# An antibody Fv against a Kribbella RidA protein

A glutamate projects from a helix of the target, a RidA family protein from Kribbella, and meets histidine, tryptophan and arginine side chains from our antibody Fv. All the structures and binding outcomes here come from computation, and none from measurement.

Target: MTISRTNPDGLHSTPGYHHVTKVQADTLIYLAGQCPLAPSGDLAEGGLNGQTAQVIDNILTALAAAGAGPDDVVRTVIYVNSSDRDELGAVWTQLNESPLAPAFASASTLLGVAQLGFTGQLVEIDVTAAL

Starting Fv: VH: QVQLVQSGAEVKKPGSSVKVSCKASGYTFTADIAHWVRQAPGQGLEWIGYIDSGMDLTEYNQKFKDKATITADESTNTAYMELSSLRSEDTAVYYCARWGGGRAYWGQGTLVTVSS VL: DIQMTQSPSTLSASVGDRVTITCSASSSVYQLHWYQQKPGKAPKLLIYTIKTLQSGVPARFSGSGSGTEFTLTISSLQPDDFATYYCHQTSFSSRTFGQGTKVEVK

Modelled complex:
Amino acid sequence: MTISRTNPDGLHSTPGYHHVTKVQADTLIYLAGQCPLAPSGDLAEGGLNGQTAQVIDNILTALAAAGAGPDDVVRTVIYVNSSDRDELGAVWTQLNESPLAPAFASASTLLGVAQLGFTGQLVEIDVTAAL
Amino acid sequence: QVQLVQSGAEVKKPGSSVKVSCKASGYTFTADIAHWVRQAPGQGLEWIGYIDSGMDLTEYNQKFKDKATITADESTNTAYMELSSLRSEDTAVYYCARWGGGRAYWGQGTLVTVSS
Amino acid sequence: DIQMTQSPSTLSASVGDRVTITCSASSSVYQLHWYQQKPGKAPKLLIYTIKTLQSGVPARFSGSGSGTEFTLTISSLQPDDFATYYCHQTSFSSRTFGQGTKVEVK
Repeated sequence: MTISRTNPDGLHSTPGYHHVTKVQADTLIYLAGQCPLAPSGDLAEGGLNGQTAQVIDNILTALAAAGAGPDDVVRTVIYVNSSDRDELGAVWTQLNESPLAPAFASASTLLGVAQLGFTGQLVEIDVTAAL
Repeated sequence: QVQLVQSGAEVKKPGSSVKVSCKASGYTFTADIAHWVRQAPGQGLEWIGYIDSGMDLTEYNQKFKDKATITADESTNTAYMELSSLRSEDTAVYYCARWGGGRAYWGQGTLVTVSS
Repeated sequence: DIQMTQSPSTLSASVGDRVTITCSASSSVYQLHWYQQKPGKAPKLLIYTIKTLQSGVPARFSGSGSGTEFTLTISSLQPDDFATYYCHQTSFSSRTFGQGTKVEVK
């Protein structure tokens, strides 16, 4: 299995992700979009920050169950229920300081969205890993 | 190997300003996030703020938002913190730090002494 | 900003003692770390994300807790462990430290 992460000449500088993640692997692992719900089903407290912390923990748990870790992540999509660019930036900063930080070196997309699926939900993250 | 090297000690008069630099080398983090932390003599650690230069985002401890200005120059991998309107209680060691992913790197500290 | 309060502020102990330091947060935190600092030195990360030992940290150190209450334990204090300890939360936009706990020779 090889994962190569590159920023080619001619593309803009990034805030930590790589423009291109190239993967040669035997197994692809798709996580469902990870939501800020605790194992009980309750929405995490603490607003956007607390919800992001819960999603980080849920992703780590799901990756571990599939035999993977943050370094095996090849793609992320980050959805934030906010029209405030600084809130999107703060989520990115939090993710890159977390135990999940290596995942965000791969090809990543950060979006503000008008709504997410669970009542009160402020963040959701799609993760693809490879083994 | 990651190293954070800060500018040297400063002695300043009340009412003046100081700008402390922190140059990173051997950086292993994917995002460029620099924190500033102070420690007054005999006191604990106080978080001042951070800059995420890739996201053009700064955030401050409320206590310091009218005292400190944090900037960065990505082309030189250098973060800066300027302290304004210095008073004797601003006398402290000022650290830069980068942390995340289960790792933490700290600069050697810069002693800023404010005396008349 | 989230306040982090450590207890005790100072602790006198002997080599071999079990040492417990607590950290209380004004609101629930999800990413809490422990640092050790010796005089004239920068802080050293011991434990990140509540309970995970940093590489090279002796197994006598452990962390536990959740919500607003967290604990650092040294199971059998060694001479190298006389230092000041700080909890540090990174769950919120503020990244606050506790006021510190000095562990000193009894």

Numbering runs sequentially along each chain. Antibody residues are labelled heavy or light, and contact partners without that label belong to the target.

The glutamate is Glu97, hydrogen bonded to heavy His35 and Trp99 and paired with light Arg95. Heavy CDR-H2 lies along the helix from Arg85 to Thr93, while the light chain reaches toward Asn49. Each variant is compared with the baseline, the best design so far.

## Variant 1: heavy D52L + light S91N

Taken as a pair, these swaps may well tighten predicted binding. In CDR-H2, heavy Leu52 trades the aspartate's hydrogen bond to Thr93 for nonpolar contact with Trp92. In CDR-L3, light Asn91 hydrogen bonds to Asn49 and rests against it, where serine offered a backbone bond. Light Phe92 also gains contact with Asn49. Either swap could be responsible, and both enter the baseline.

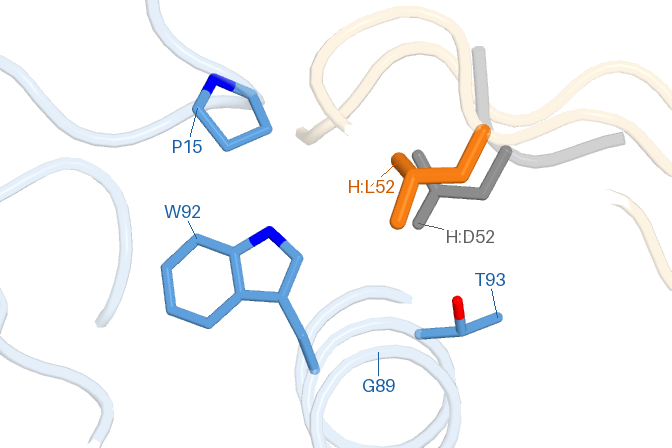
Heavy D52L beside Trp92 and Thr93, with the old side chain gray, the new one orange and target residues blue. Only one of the repeated predictions is pictured each time, with dashes for its possible hydrogen bonds; the discussion ignores those that don't recur across predictions.

## Variant 2: heavy A31L

Here the prediction is that binding falls sharply. Heavy Ala31, in CDR-H1, sits against Asn96, and with leucine the complex has no reliable arrangement. The space is probably too tight for leucine, so alanine stays.

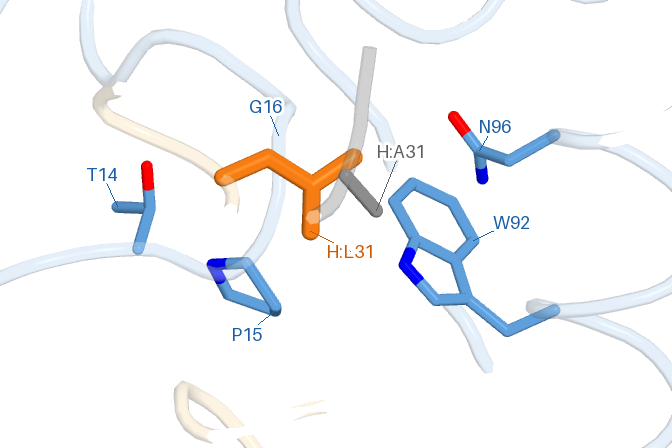
Heavy A31L near Pro15, Gly16 and Asn96.

## Variant 3: heavy L52W + light F92T

Modelled together, these swaps appear to impair binding severely. Heavy Leu52 normally meets Trp92, and light Phe92 covers Leu48, Asn49, Ala90 and Gln94. The variant cannot be placed with confidence. Crowding by tryptophan or loss of the phenyl ring could each explain that, and neither swap is kept.

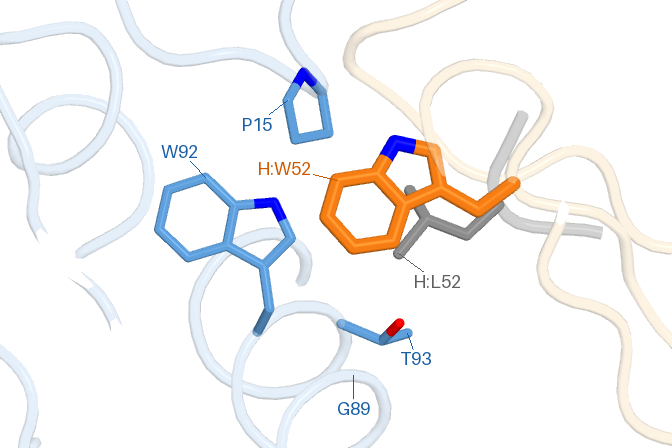
Heavy L52W near Trp92 and Thr93, with the variant laid onto the earlier pose.

## Variant 4: heavy I33V

On its own, this swap is predicted to bind far less tightly than the baseline. Heavy Ile33, in CDR-H1, spans Thr93 and Glu97, whereas valine, one carbon smaller, reaches only Thr93. That carbon seems to fill an important space beside the glutamate, and isoleucine stays.

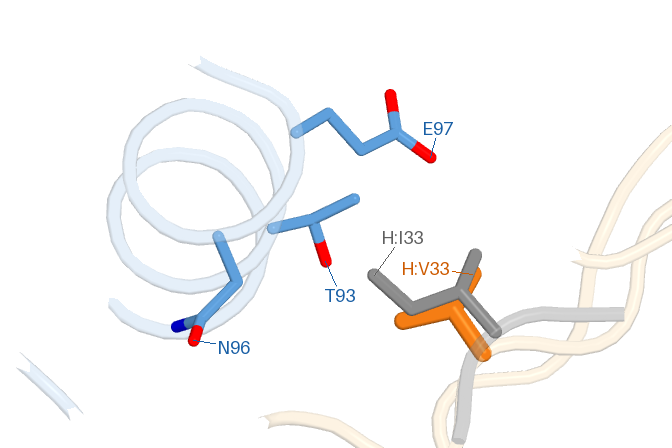
Heavy I33V with Thr93, Asn96 and Glu97.

## Variant 5: heavy M55V + light F92W

The computed call for this pair is that binding is far down. Heavy Met55, in CDR-H2, touches Pro15, Gly89 and Trp92, with a backbone hydrogen bond to Arg85. Valine has less reach, while tryptophan may overfill the site of light Phe92. With no trustworthy pose we cannot apportion blame, and both are dropped.

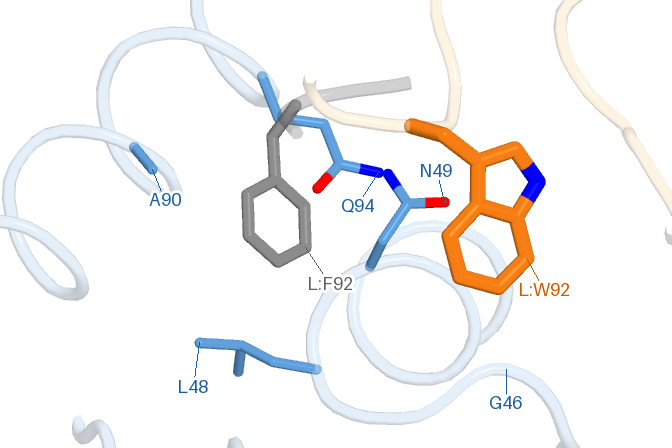
Light F92W near Leu48, Asn49, Ala90 and Gln94, with the variant laid onto the earlier pose.

## Variant 6: heavy L57W + light F92G

In the model, this combination appears to impair binding. Heavy Trp57, in CDR-H2, keeps leucine's contact with Gly89 but exchanges Asp86 for Arg85 and Trp92. Meanwhile heavy Leu52 loses Trp92 and heavy Met55 loses Gly89, as if the indole displaces its neighbours. Light Gly92 only grazes Asn49, so there are losses on both chains. The baseline stands.

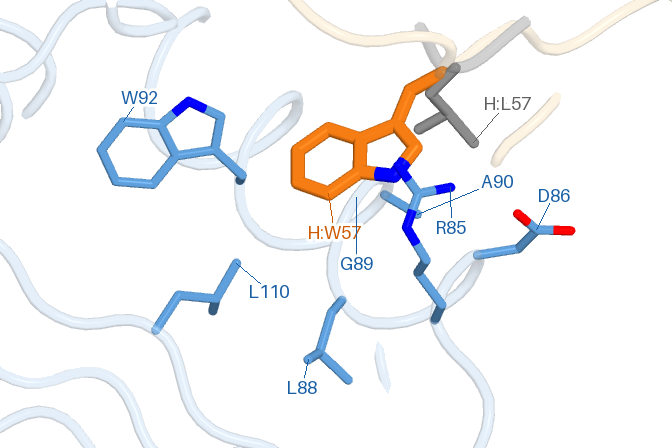
Heavy L57W among Arg85, Asp86, Gly89 and Trp92.

## Variant 7: heavy Y50H + heavy G101W

This variant may well bind much more weakly, by prediction. In the baseline, heavy Tyr50 of CDR-H2 leans on Thr93, and heavy Gly101 of CDR-H3 pairs backbone to backbone with Glu97. No dependable pose emerges after the swaps. A smaller ring at the first position or bulk at the second could be the cause, and neither is retained.

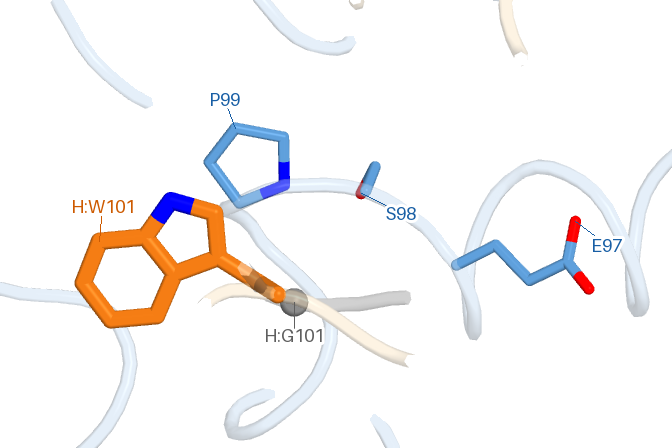
Heavy G101W beside Glu97, Ser98 and Pro99.

## Variant 8: heavy H35D

For this swap, predicted binding is down. Heavy His35, in CDR-H1, hydrogen bonds to Glu97, and aspartate puts a negative charge there instead. Heavy Tyr50 also loses Thr93. New contacts from light Tyr30 and Gln31 apparently cannot offset the likely repulsion, so histidine stays.

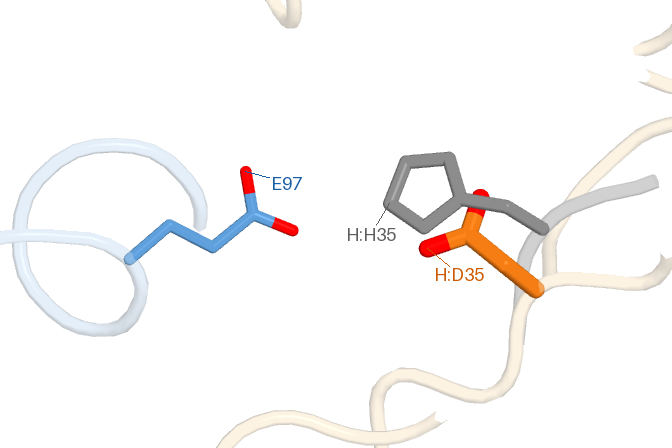
Heavy H35D next to Glu97.

## Variant 9: heavy L57F

The modelled swap appears to enhance binding. Heavy Phe57 keeps leucine's contacts with Asp86 and Gly89 and extends to Ala90. Glycine and alanine leave a shallow face on the helix, which plausibly suits a flat ring. Heavy Glu74 also gains a hydrogen bond to Ser13. The swap joins the baseline.

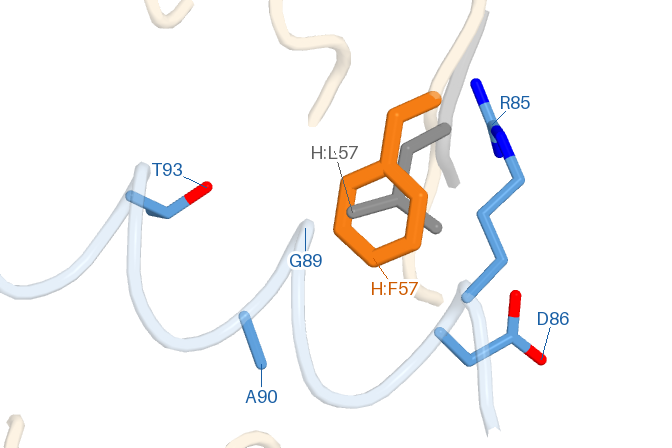
Heavy L57F over Asp86, Gly89 and Ala90.

## Variant 10: heavy E59Y + heavy G101D

Together, these swaps are expected to bind far less tightly than the baseline. Heavy Glu59, in CDR-H2, only brushes Ala90, and tyrosine finds no lasting partner. Heavy Asp101 keeps the backbone bond to Glu97 and adds contact with Ser98 and Pro99. A carboxylate near Glu97 may be costly, but the swaps are not separated, and both are discarded.

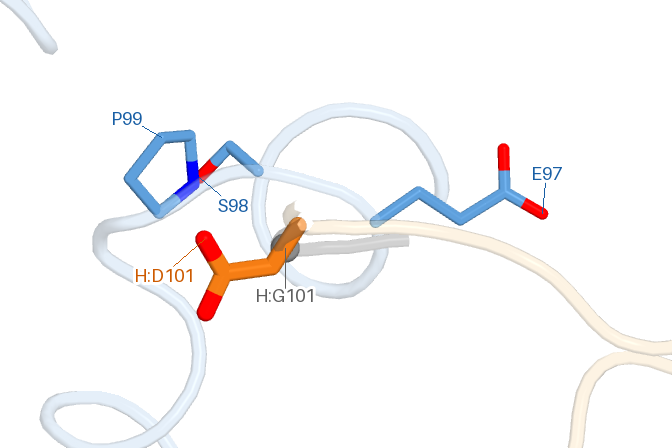
Heavy G101D with Glu97, Ser98 and Pro99.

## Variant 11: heavy A104L

The prediction here is that binding is up. Neither alanine nor leucine at this CDR-H3 position touches the target consistently, so direct contact does not explain the gain. Elsewhere, light Tyr30 picks up Gly46 and Asn49, and light Gln31 hydrogen bonds to Gln94. Heavy Thr30 lets go of Asn96 and Ala105, and heavy Gly101 loses its bond to Glu97. Perhaps the Fv tilts toward its light chain. Leucine is carried forward.

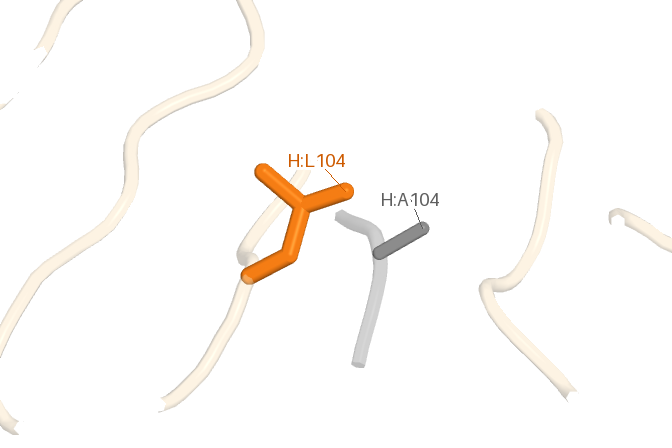
Heavy A104L, with no target residue close enough to be drawn.

## Variant 12: heavy H35N

As modelled, this swap leaves binding essentially unaffected. Heavy Asn35 makes only glancing contact with Glu97, giving up histidine's hydrogen bond. That suggests the bond is dispensable, and that aspartate's problem is its charge. The baseline keeps histidine.

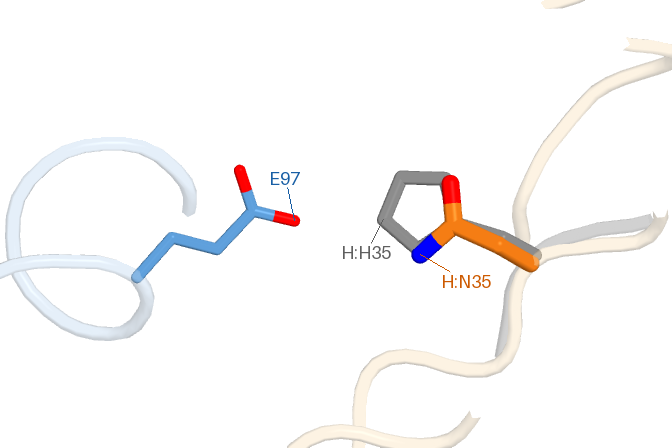
Heavy H35N beside Glu97.

## Variant 13: heavy A31V

Taken alone, this variant is predicted to bind about as tightly as the baseline. Heavy Ala31 now just skims the Thr14 to Gly16 loop. Valine settles against Gly16 and Asn96, and heavy Thr30 gains a backbone bond to Gly16, without net benefit. There seems to be room for valine, although leucine was tried on an earlier baseline. Alanine remains.

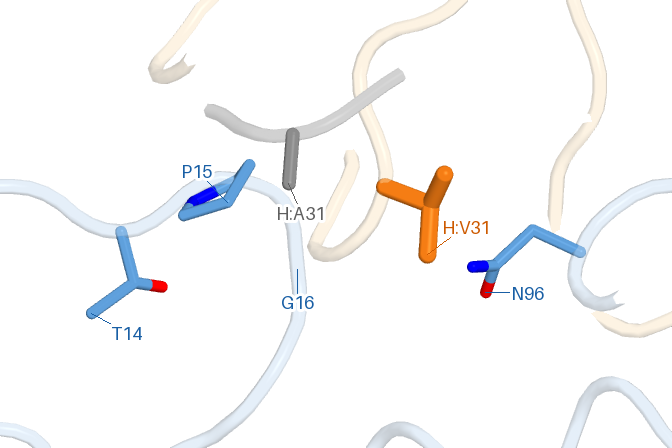
Heavy A31V with Thr14, Pro15, Gly16 and Asn96.

## Variant 14: light F92L

The computed call is that binding is down. Light Phe92 now spans Leu48, Asn49, Ala90, Val91 and Gln94, with a backbone hydrogen bond to Asn49. Leucine retains only the contacts with Asn49 and Ala90, and small gains by light Tyr30 and Asn91 do not compensate. Hydrophobicity alone seems insufficient without the ring's shape, so phenylalanine stays.

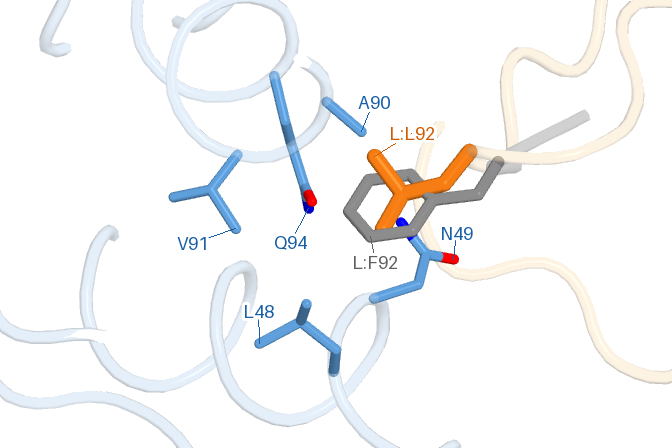
Light F92L among Leu48, Asn49, Ala90, Val91 and Gln94.

## Variant 15: heavy G54M + heavy M55Q

In the model, these CDR-H2 swaps appear to impair binding greatly. Heavy Met54 lies against Ser13, Thr14 and Pro15, a loop that glycine hardly reaches. Heavy Gln55 keeps Pro15 and the backbone bond to Arg85 but loses Trp92. A polar amide may suit that surface poorly, or replacing glycine may strain the CDR. Neither is adopted.

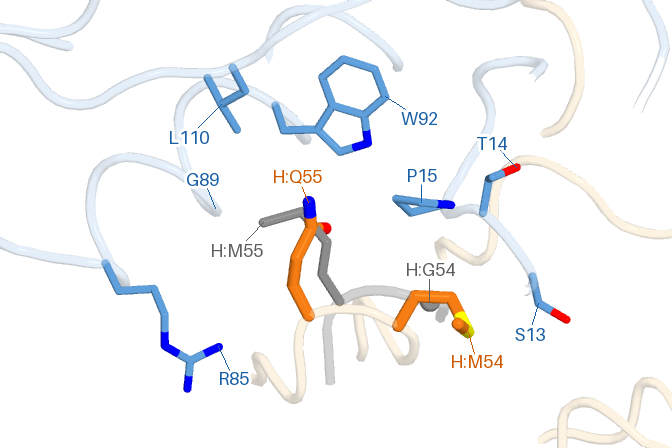
Heavy G54M + heavy M55Q near Ser13, Pro15, Arg85 and Trp92.

## Variant 16: heavy F57K

This variant is expected to bind far less tightly than the baseline. Heavy Phe57 rests on Asp86 and Gly89, and lysine yields no convincing pose. Although Asp86 offers an opposite charge, this patch seems to prefer a nonpolar cover. Phenylalanine stays.

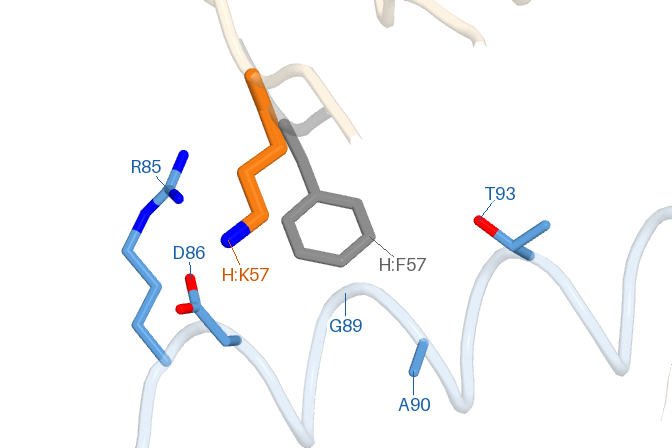
Heavy F57K near Asp86, Gly89 and Ala90, with the variant laid onto the earlier pose.

## The final design and what the target favors

The best design overall is variant 11, carrying heavy D52L + L57F + A104L and light S91N. It is predicted to bind far better than the starting Fv, with a confidently modelled interface.

Final Fv: VH: QVQLVQSGAEVKKPGSSVKVSCKASGYTFTADIAHWVRQAPGQGLEWIGYILSGMDFTEYNQKFKDKATITADESTNTAYMELSSLRSEDTAVYYCARWGGGRLYWGQGTLVTVSS VL: DIQMTQSPSTLSASVGDRVTITCSASSSVYQLHWYQQKPGKAPKLLIYTIKTLQSGVPARFSGSGSGTEFTLTISSLQPDDFATYYCHQTNFSSRTFGQGTKVEVK

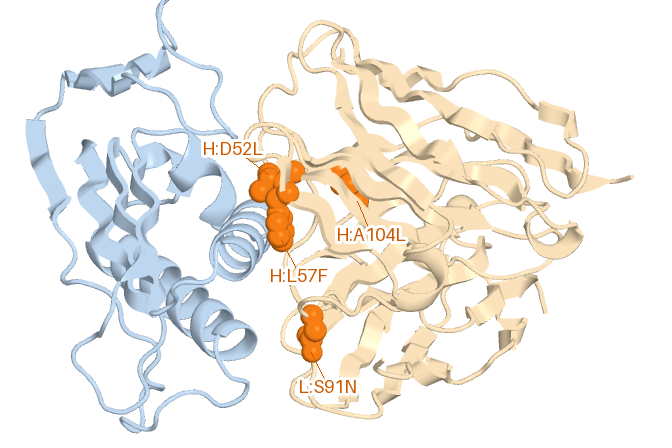
The whole final complex, with the target pale blue, the Fv pale orange and side chains that differ from the start as orange spheres.

The predictions favor a neutral or positive setting for Glu97. Heavy Trp99 and light Arg95 supply a hydrogen bond and a salt bridge, though neither is varied here. Heavy position 35 accepts histidine or asparagine, and heavy position 33 wants the full length of isoleucine.

Along the helix they favor fitted nonpolar side chains: heavy Phe57 over Gly89, and light Phe92 between Leu48 and Gln94. Heavy Leu52 and Met55 cover Trp92, and light Asn91 arrives with the former, but these are only tested in paired swaps. Leucine is also favored at heavy position 104, apparently indirectly.

They disfavor aspartate beside Glu97, lysine at heavy position 57, leucine at heavy position 31, and trimming heavy Ile33 or light Phe92. Every variant that introduces tryptophan also fares worse, though always with a second swap, so added bulk deserves caution.